Shaping a nanobody against bacterial thioredoxin

This site on bacterial thioredoxin poses a mixed chemical problem. Hydrophobic side chains from a strand and nearby helices lie beside charged residues and exposed backbone groups. A binder has to cover the oily surface while replacing the hydrogen bonds that polar groups lose when water is pushed aside.

The target sequence is: MATTNLTKENFGSTIEGTDVVLVDFWASWCGPCRRFGPIFEEASGRHDGVVFGKVDTEAEQDLAFALDIQSIPTIMAFRAGVLVFRHSGLLNGAQVDDLVKQVKELDPEKLKEKVREGSAD

The starting binder, a nanobody (VHH), is: EVQLLESGGGEVQPGGSLRLSCAASGFTIRKSAMSWYRQAPGKQREWVSVINVFDITIYAESVKGRFTISRDNAKNTLYLQMSSLRAEDTAVYYCARSKVFGPGSDIDSWGQGTLVTVKP

In silico complex, binder last:
């Protein structure tokens, strides 16, 4: 039942300090974002131990730019500090629940290995 | 040259099954997020499913429980297993790649499509 507002000042520490974080990037002018907001907030009440963060891309333009947000809504999921999912578009509540389940099942040690393989170039 | 080539489409009766394949060349499928889309006659292209580099999968509600996305990294091939097919699944199916540098977003490459027709 509780989402957390994320800003450039608390984004990094939240991601690094929490085992599973989902983030909704939104703006007030965005019609699909207004439809997704309640879905995201309702999902936050079903998943204890998961931080559901919201980034207002109008208020956090530098953060949105740094994360290469080019369309909204955008949903990100992090497992043990690693970005493991990014989707631009609407998801329904069942899809969000399924995403959380899959993210929780990822092995943090194997994630660090995949990130090193991708960045070794 | 990135290329995506779909195959496996055809005619099937309601309740039937088909497996679509998407052979990829010019990149390593393991390092990209891959999606299936479809376009029914007279409709806009719609998203069906995605699988990303971490094997996270998400499905459109209309196909959840009936379709399964997967890939074979050794064969550099994406699959869509379709079961319990219905008339509304009739469409041209396209595979698609997201940009190489991140998990699933922004399509940068499309296949030519394979037609699936579900007839009574």
């Amino acid at each position: 039942m509780a989402t957390t507002n994320l800003t450039k000042e608390n984004f990094g520490s939240t991601i690094e300090g929490t085992d599973v974080v989902l983030v909704d990037f939104w703006a007030s002018w965005c019609g699909p974002c207004r439809r997704f907001g309640p879905i995201f907030e309702e999902a936050s009440g079903r998943h204890d131990g998961v931080v559901f963060g919201k980034v207002d891309t109008e208020a956090e333009q530098d953060l949105a730019f740094a994360l290469d947000i080019q369309s909204i809504p955008t949903i990100m999921a992090f497992r043990a500090g690693v970005l493991v999912f990014r989707h631009s578009g609407l998801l329904n509540g069942a899809q969000v629940d399924d995403l959380v389940k899959q993210v929780k099942e990822l092995d943090p040690e194997k994630l660090k290995e995949k990130v090193r393989e991708g960045s070794a170039d | 040259e990135v290329q995506l080539l779909e195959s496996g489409g055809g005619e099937v009766q309601p309740g039937g099954s088909l497996r679509l394949s998407c052979a990829a060349s010019g990149f390593t499928i393991r390092k990209s997020a891959m999606s299936w889309y479809r376009q029914a006659p007279g409709k806009q292209r719609e998203w069906v499913s995605v699988i990303n580099v971490f094997d996270i999968t998400i499905y459109a509600e209309s196909v959840k429980g009936r379709f399964t996305i997967s890939r074979d990294n050794a064969k550099n091939t994406l699959y869509l297993q379709m079961s319990s097919l219905r008339a509304e699944d009739t469409a041209v199916y396209y595979c698609a790649r997201s940009k190489v540098f991140g998990p699933g977003s922004d399509i940068d490459s499309w296949g030519q499509g394979t037609l699936v027709t579900v007839k009574p």

All structures and binding outcomes here are computed, and none is measured. Residues are numbered sequentially along each chain, not by an antibody scheme.

The starting design, which is the first running best, makes most of its contacts through its second binding loop, CDR2. Binder F54, I56 and I58 rest on a largely hydrophobic surface that includes target V84, F85, L99, L106 and L111, while binder N52, V53, T57 and Y59 add hydrogen bonds. In CDR1, R30 and K31 form salt bridges with target E117 and D121. Every mutation below is in the binder.

Round 1. If F54->W is made, the binder is predicted to bind far worse. The phenylalanine lies against target V84, L106, L111 and K114, whereas the tryptophan variant cannot be placed reliably on the target. The larger ring may suit this patch less well, though there are no dependable new contacts to show why.

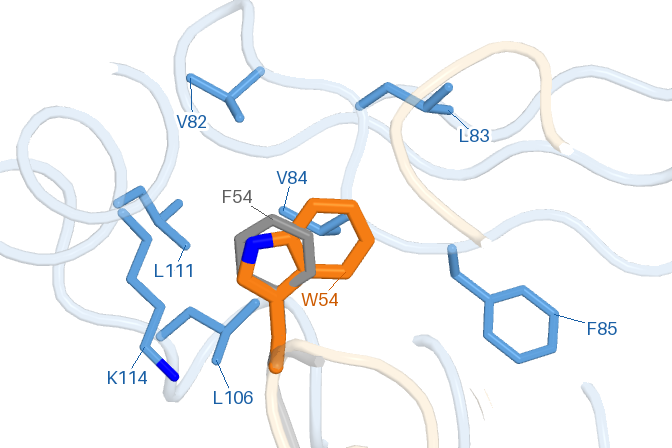
F54->W overlaid on the earlier pose near target V84, L106, L111 and K114, with the old side chain gray, the new one orange and target residues blue. The close-ups each come from a single predicted structure, whose polar contacts are dashed; a bond that most other predictions lack is treated as absent in the text.

Round 2. With G104->S, predicted binding holds about steady versus the running best. This glycine in CDR3 has no lasting contact, while the serine forms a main-chain hydrogen bond with the backbone of target R86. The new bond may only repay the cost of displacing water, and the mutation is not kept.

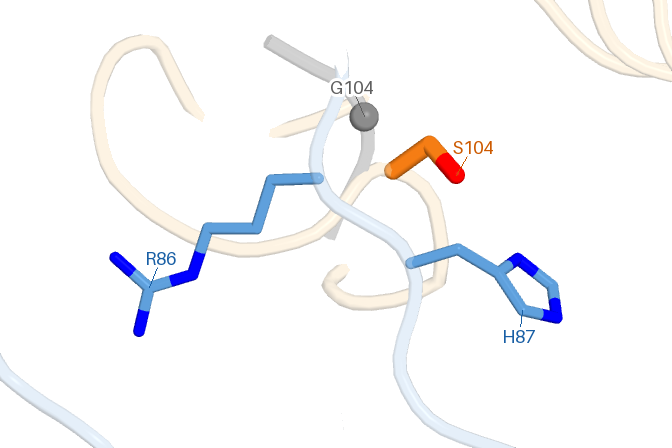
G104->S beside target R86 and H87.

Round 3. For the F54->L + G104->S variant, modelled binding deteriorates. Leucine touches the same four target residues as phenylalanine, and the serine now rests against target S88 and bonds to its backbone. Since the serine alone is about neutral, suspicion falls on leucine, which lacks the broad face of an aromatic ring. Both are dropped.

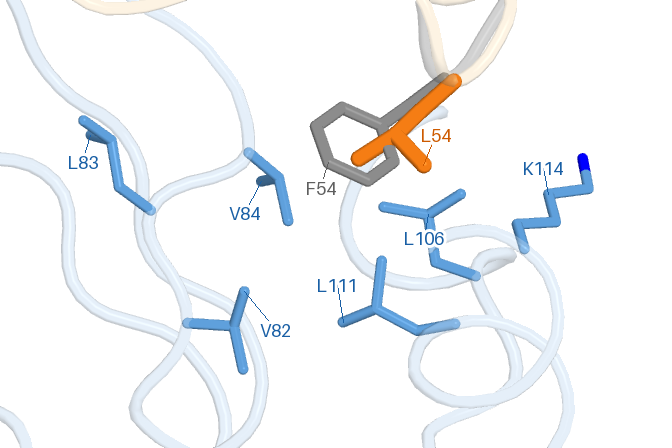
F54->L among target V84, L106, L111 and K114.

Round 4. If F54->W + P103->W is made, the binder is expected to bind worse. Here W54 does settle on the patch that phenylalanine occupies, and W103 reaches target H87, where proline has no stable contact. Touching more residues need not mean a better fit, and the pair is set aside.

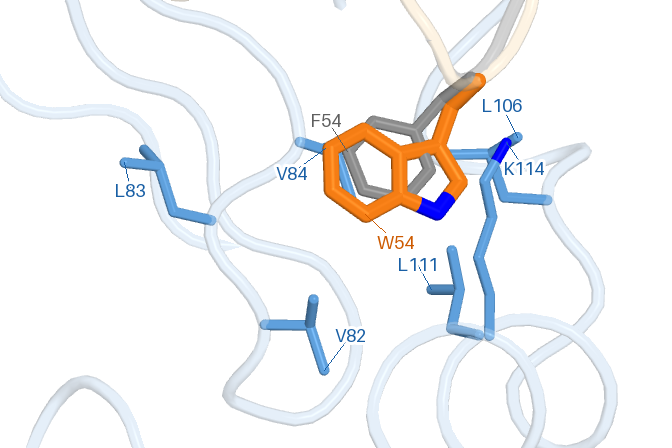
F54->W among target V84, L106, L111 and K114.

Round 5. P103->E leaves computed binding roughly level with the running best. The proline makes no consistent contact, and the glutamate only grazes target F85, R86, H87 and S88. It forms no salt bridge with the arginine, which may be why the added charge earns nothing. Proline stays.

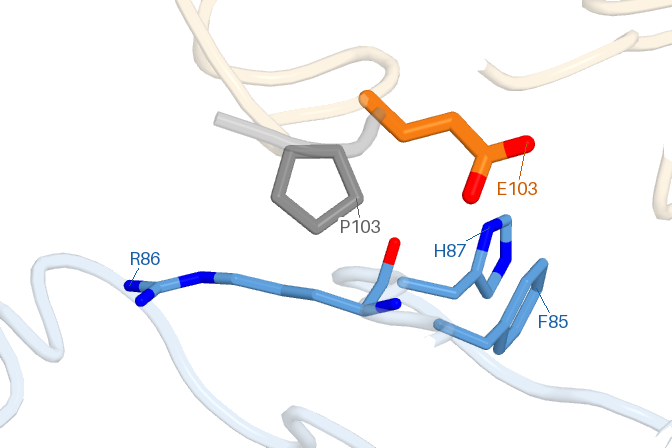
P103->E near target F85, R86 and H87, with the old binder overlaid on the new pose.

Round 6. For the T57->A + K99->Y variant, predicted binding deteriorates sharply. In the running best, the backbone of binder T57 bonds to target Q102, and binder K99 has no regular partner. The variant has no trustworthy bound arrangement and is discarded. Losing a branched threonine might loosen CDR2, or tyrosine might disturb CDR3, but the effects cannot be separated.

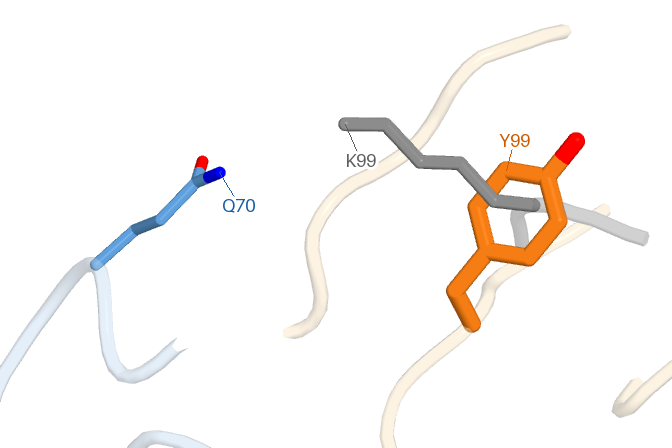
K99->Y near target Q70, with the variant overlaid on the earlier pose.

Round 7. If Y59->R + G104->F is made, the binder is predicted to bind much worse. Arginine preserves the backbone hydrogen bond from position 59 to target Q95, and phenylalanine adds contact with target H87. These contacts do not explain the loss, and neither mutation is kept.

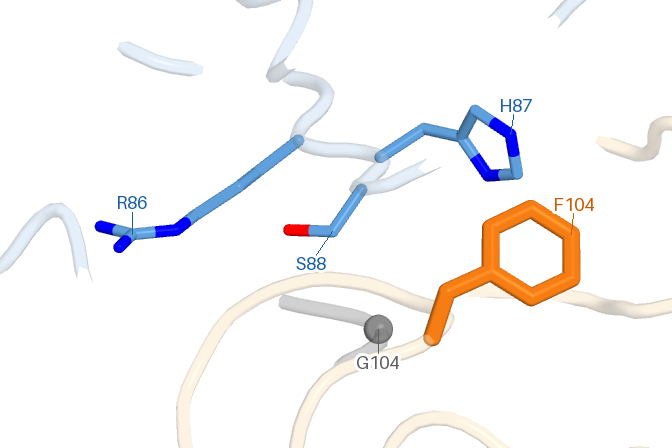
G104->F near target R86, H87 and S88, with the old binder overlaid on the new pose.

Round 8. With N52->G + F54->L, modelled binding falls far below the running best. Binder N52 normally bonds to the backbone of target V84, whose side chain lies against binder F54. The variant yields no reliable pose and is rejected. It fares worse than the earlier leucine variant, which suggests that losing the asparagine's bond, or making the loop more flexible, adds a cost.

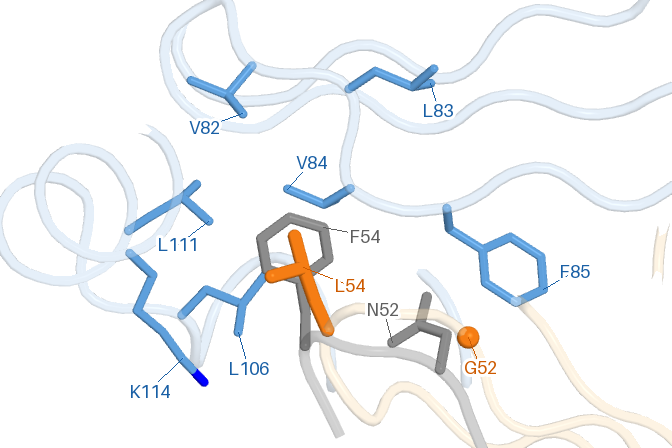
N52->G + F54->L near target V84, F85, L106, L111 and K114.

Round 9. For the V100->H + F101->Y variant, predicted binding improves. Neither original residue holds a steady contact. Histidine now lies against target R86, while tyrosine still has no lasting partner. A flat, polar ring plausibly suits an arginine better than valine does, although neither mutation is tested alone. The pair becomes the running best.

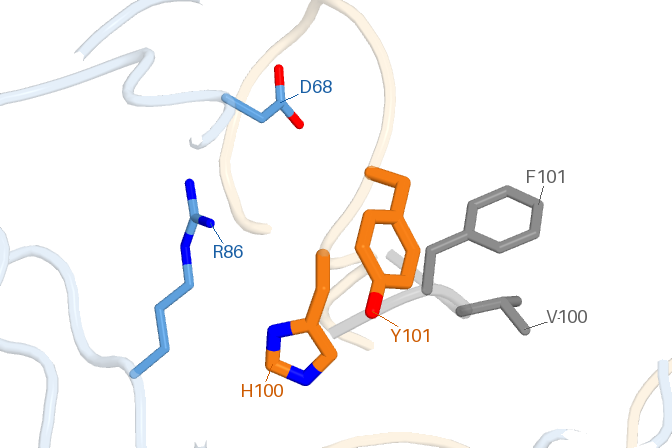
V100->H + F101->Y near target D68 and R86, with the old binder overlaid on the new pose.

Round 10. If D106->S is made, the binder is expected to bind about equally well. The aspartate has no persistent contact, the serine just brushes target Q70, and binder P103 gains contact with target L83. This position appears to contribute little, and aspartate remains.

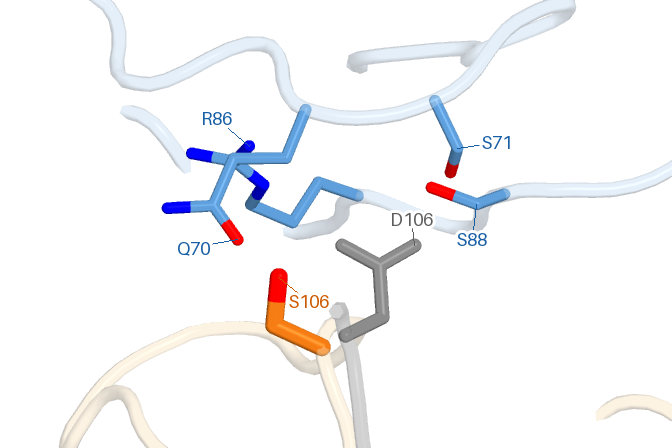
D106->S near target Q70, S71, R86 and S88.

Round 11. With Y101->N + S105->D, computed binding improves over the running best. Position 101, previously unengaged, now pairs its backbone with that of target R86. Where serine only skims target Q70, aspartate hydrogen-bonds to target S71. Binder K99 also gains a salt bridge with target D68, although framework W47 loses contact with target H87. The mutations seem to reseat CDR3 against this polar surface, and both are carried forward.

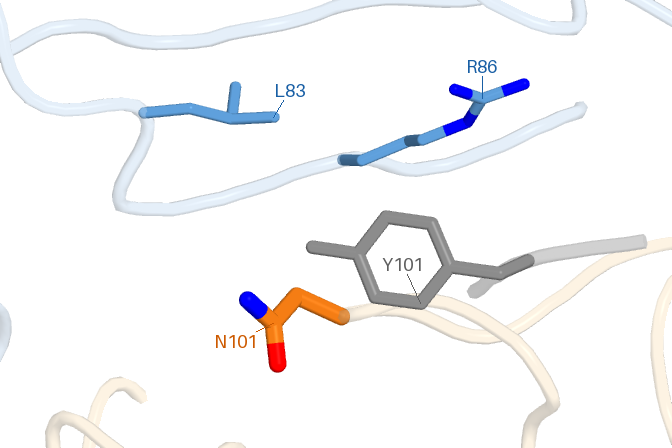
Y101->N near target L83 and R86, with the old binder overlaid on the new pose.

Round 12. For the H100->L + G102->E variant, modelled binding deteriorates. In the running best, binder H100 bonds to target D68 and leans on target R86, while binder G102 pairs with that arginine's backbone. All these contacts vanish, along with the salt bridge from binder K99. Leucine's side chain cannot hydrogen-bond, and glutamate may resist a backbone shape that glycine allows, so either could be responsible. The pair is dropped.

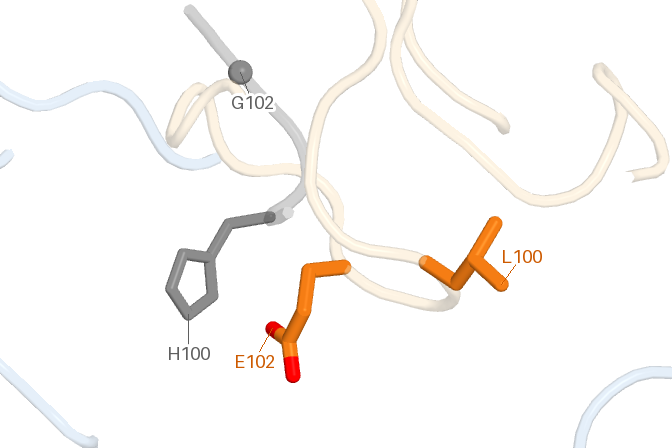
H100->L + G102->E, with the old binder overlaid on the new pose and no target residue close enough to draw.

Round 13. If I56->F is made, the binder is predicted to bind far worse. Isoleucine contacts target V84, F85, L99 and Q102. Phenylalanine keeps these and adds target V103 and L106, while binder W47 regains target H87. The contacts alone do not account for the drop, but a rigid, bulkier ring may strain a space that isoleucine already fills. Isoleucine stays.

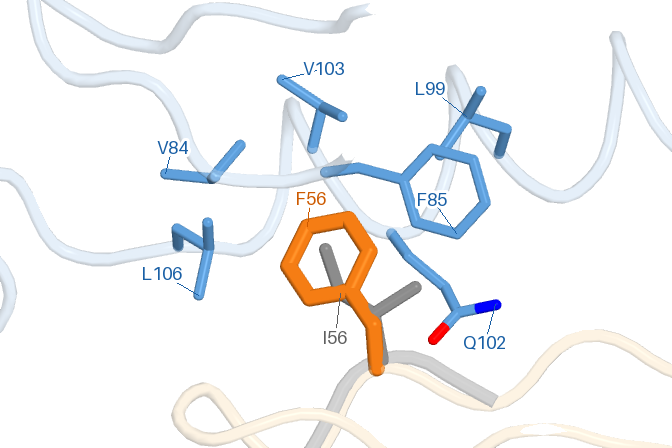
I56->F among target V84, F85, L99, Q102, V103 and L106.

Round 14. With F54->G, predicted binding deteriorates greatly versus the running best. The ring's packing against target V84, L111 and K114 gives way to glancing contact with target L106 and K114. Binder N52 also loses its bond to the target V84 backbone. Binder N52 and I56 pick up extra packing, apparently too little to replace the ring, so phenylalanine is retained.

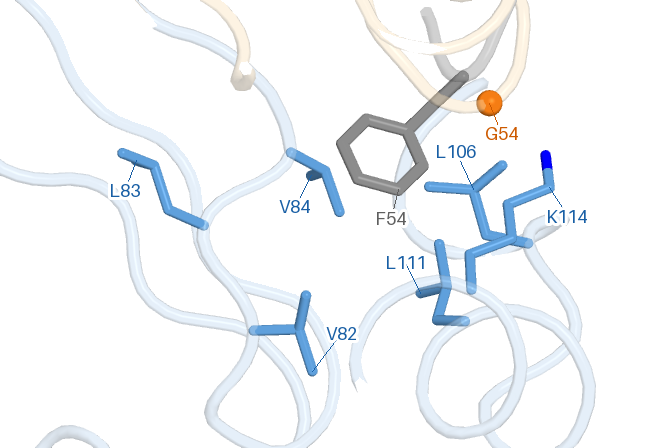
F54->G beside target V84, L106, L111 and K114.

Round 15. For the N101->F + D105->R variant, computed binding weakens. Phenylalanine lies against target L83 and R86 but lacks the backbone bond that N101 makes. Arginine merely brushes target S71, to which aspartate bonds, and the bridge from binder K99 to target D68 disappears. New packing seems a poor exchange for these polar links, and the pair is not kept.

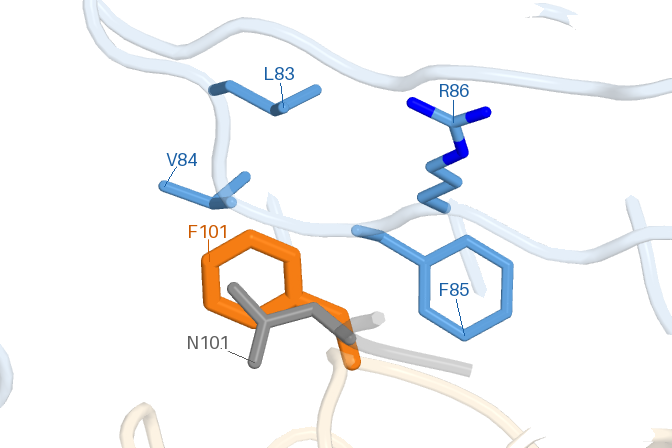
N101->F near target L83, V84, F85 and R86.

Round 16. If P103->G is made, the binder is expected to bind better. By now the proline touches target H87 and shares a backbone bond with target S88, whereas glycine hardly reaches target R86. The gains lie elsewhere: binder G104 pairs with the backbone of target R86, binder D105 bonds to target S88, and binder W47 returns to target H87, though binder I58 leaves target Q95. Removing proline's ring probably frees its neighbors to align with the strand. This variant becomes the running best.

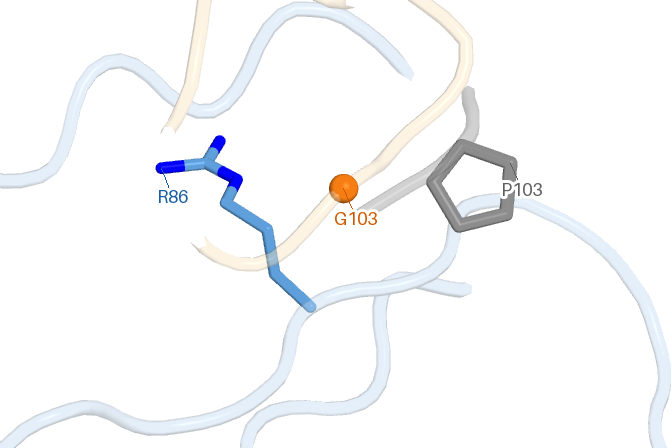
P103->G near target R86, with the old binder overlaid on the new pose.

Round 17. With G103->Y, modelled binding deteriorates versus the running best. Tyrosine makes more contact than glycine, covering target L83 and V84 and bonding to the L83 backbone. Binder I58 regains target Q95, and binder D105 loses its bond to target S71 while gaining one to the target S88 backbone. However, binder G102 and G104 both lose their backbone bonds to target R86, which likely outweighs the gains. Glycine stays.

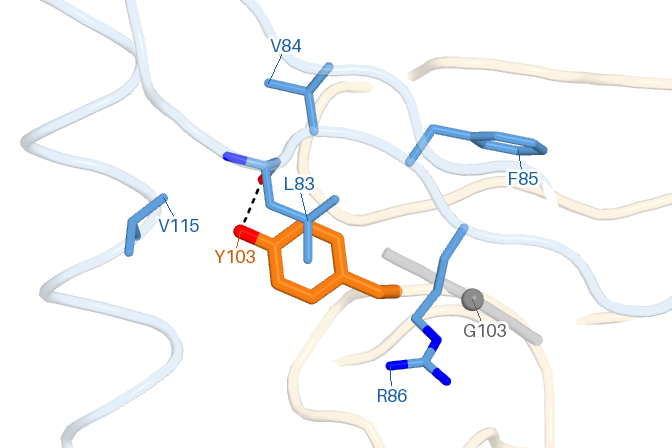
G103->Y near target L83, V84, F85, R86 and V115.

The best design overall comes from round 16. It differs from the start by V100->H + F101->N + P103->G + S105->D, has a confidently modelled interface, and is predicted to bind far better.

Its sequence is: EVQLLESGGGEVQPGGSLRLSCAASGFTIRKSAMSWYRQAPGKQREWVSVINVFDITIYAESVKGRFTISRDNAKNTLYLQMSSLRAEDTAVYYCARSKHNGGGDDIDSWGQGTLVTVKP

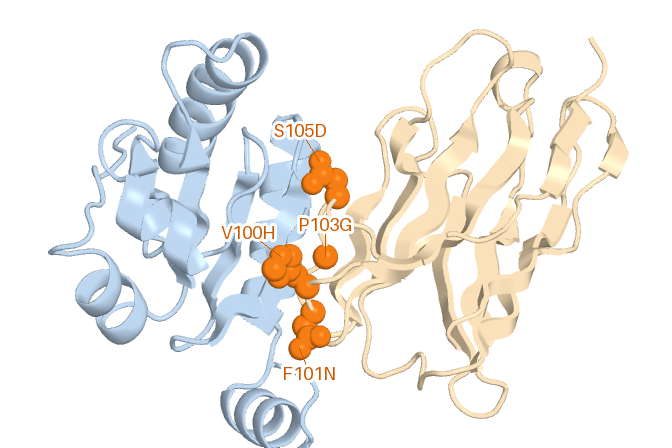
The whole final complex, with the target pale blue, the binder pale orange and the side chains that differ from the start as orange spheres.

On the hydrophobic part of this target, the predictions favor a closely fitted CDR2. Binder F54 covers target V82, V84, L111 and K114, and binder I56 and I58 cover the surface around target F85, supported by hydrogen bonds from binder N52 and the backbone at positions 53, 57 and 59. Size appears to matter as much as hydrophobicity: every variant that replaces F54, with a larger or a smaller residue, is predicted to bind worse, as is the one with an aromatic ring at 56.

On the polar part, the predictions favor a flexible, hydrogen-bonding CDR3. That means lysine at 99 and histidine at 100 facing target D68, asparagine at 101, aspartate at 105 facing target S71 and S88, and glycines at 102 through 104, where the main chain pairs with target R86. They argue against bulky replacements that break this network, even when the new side chain touches more of the target.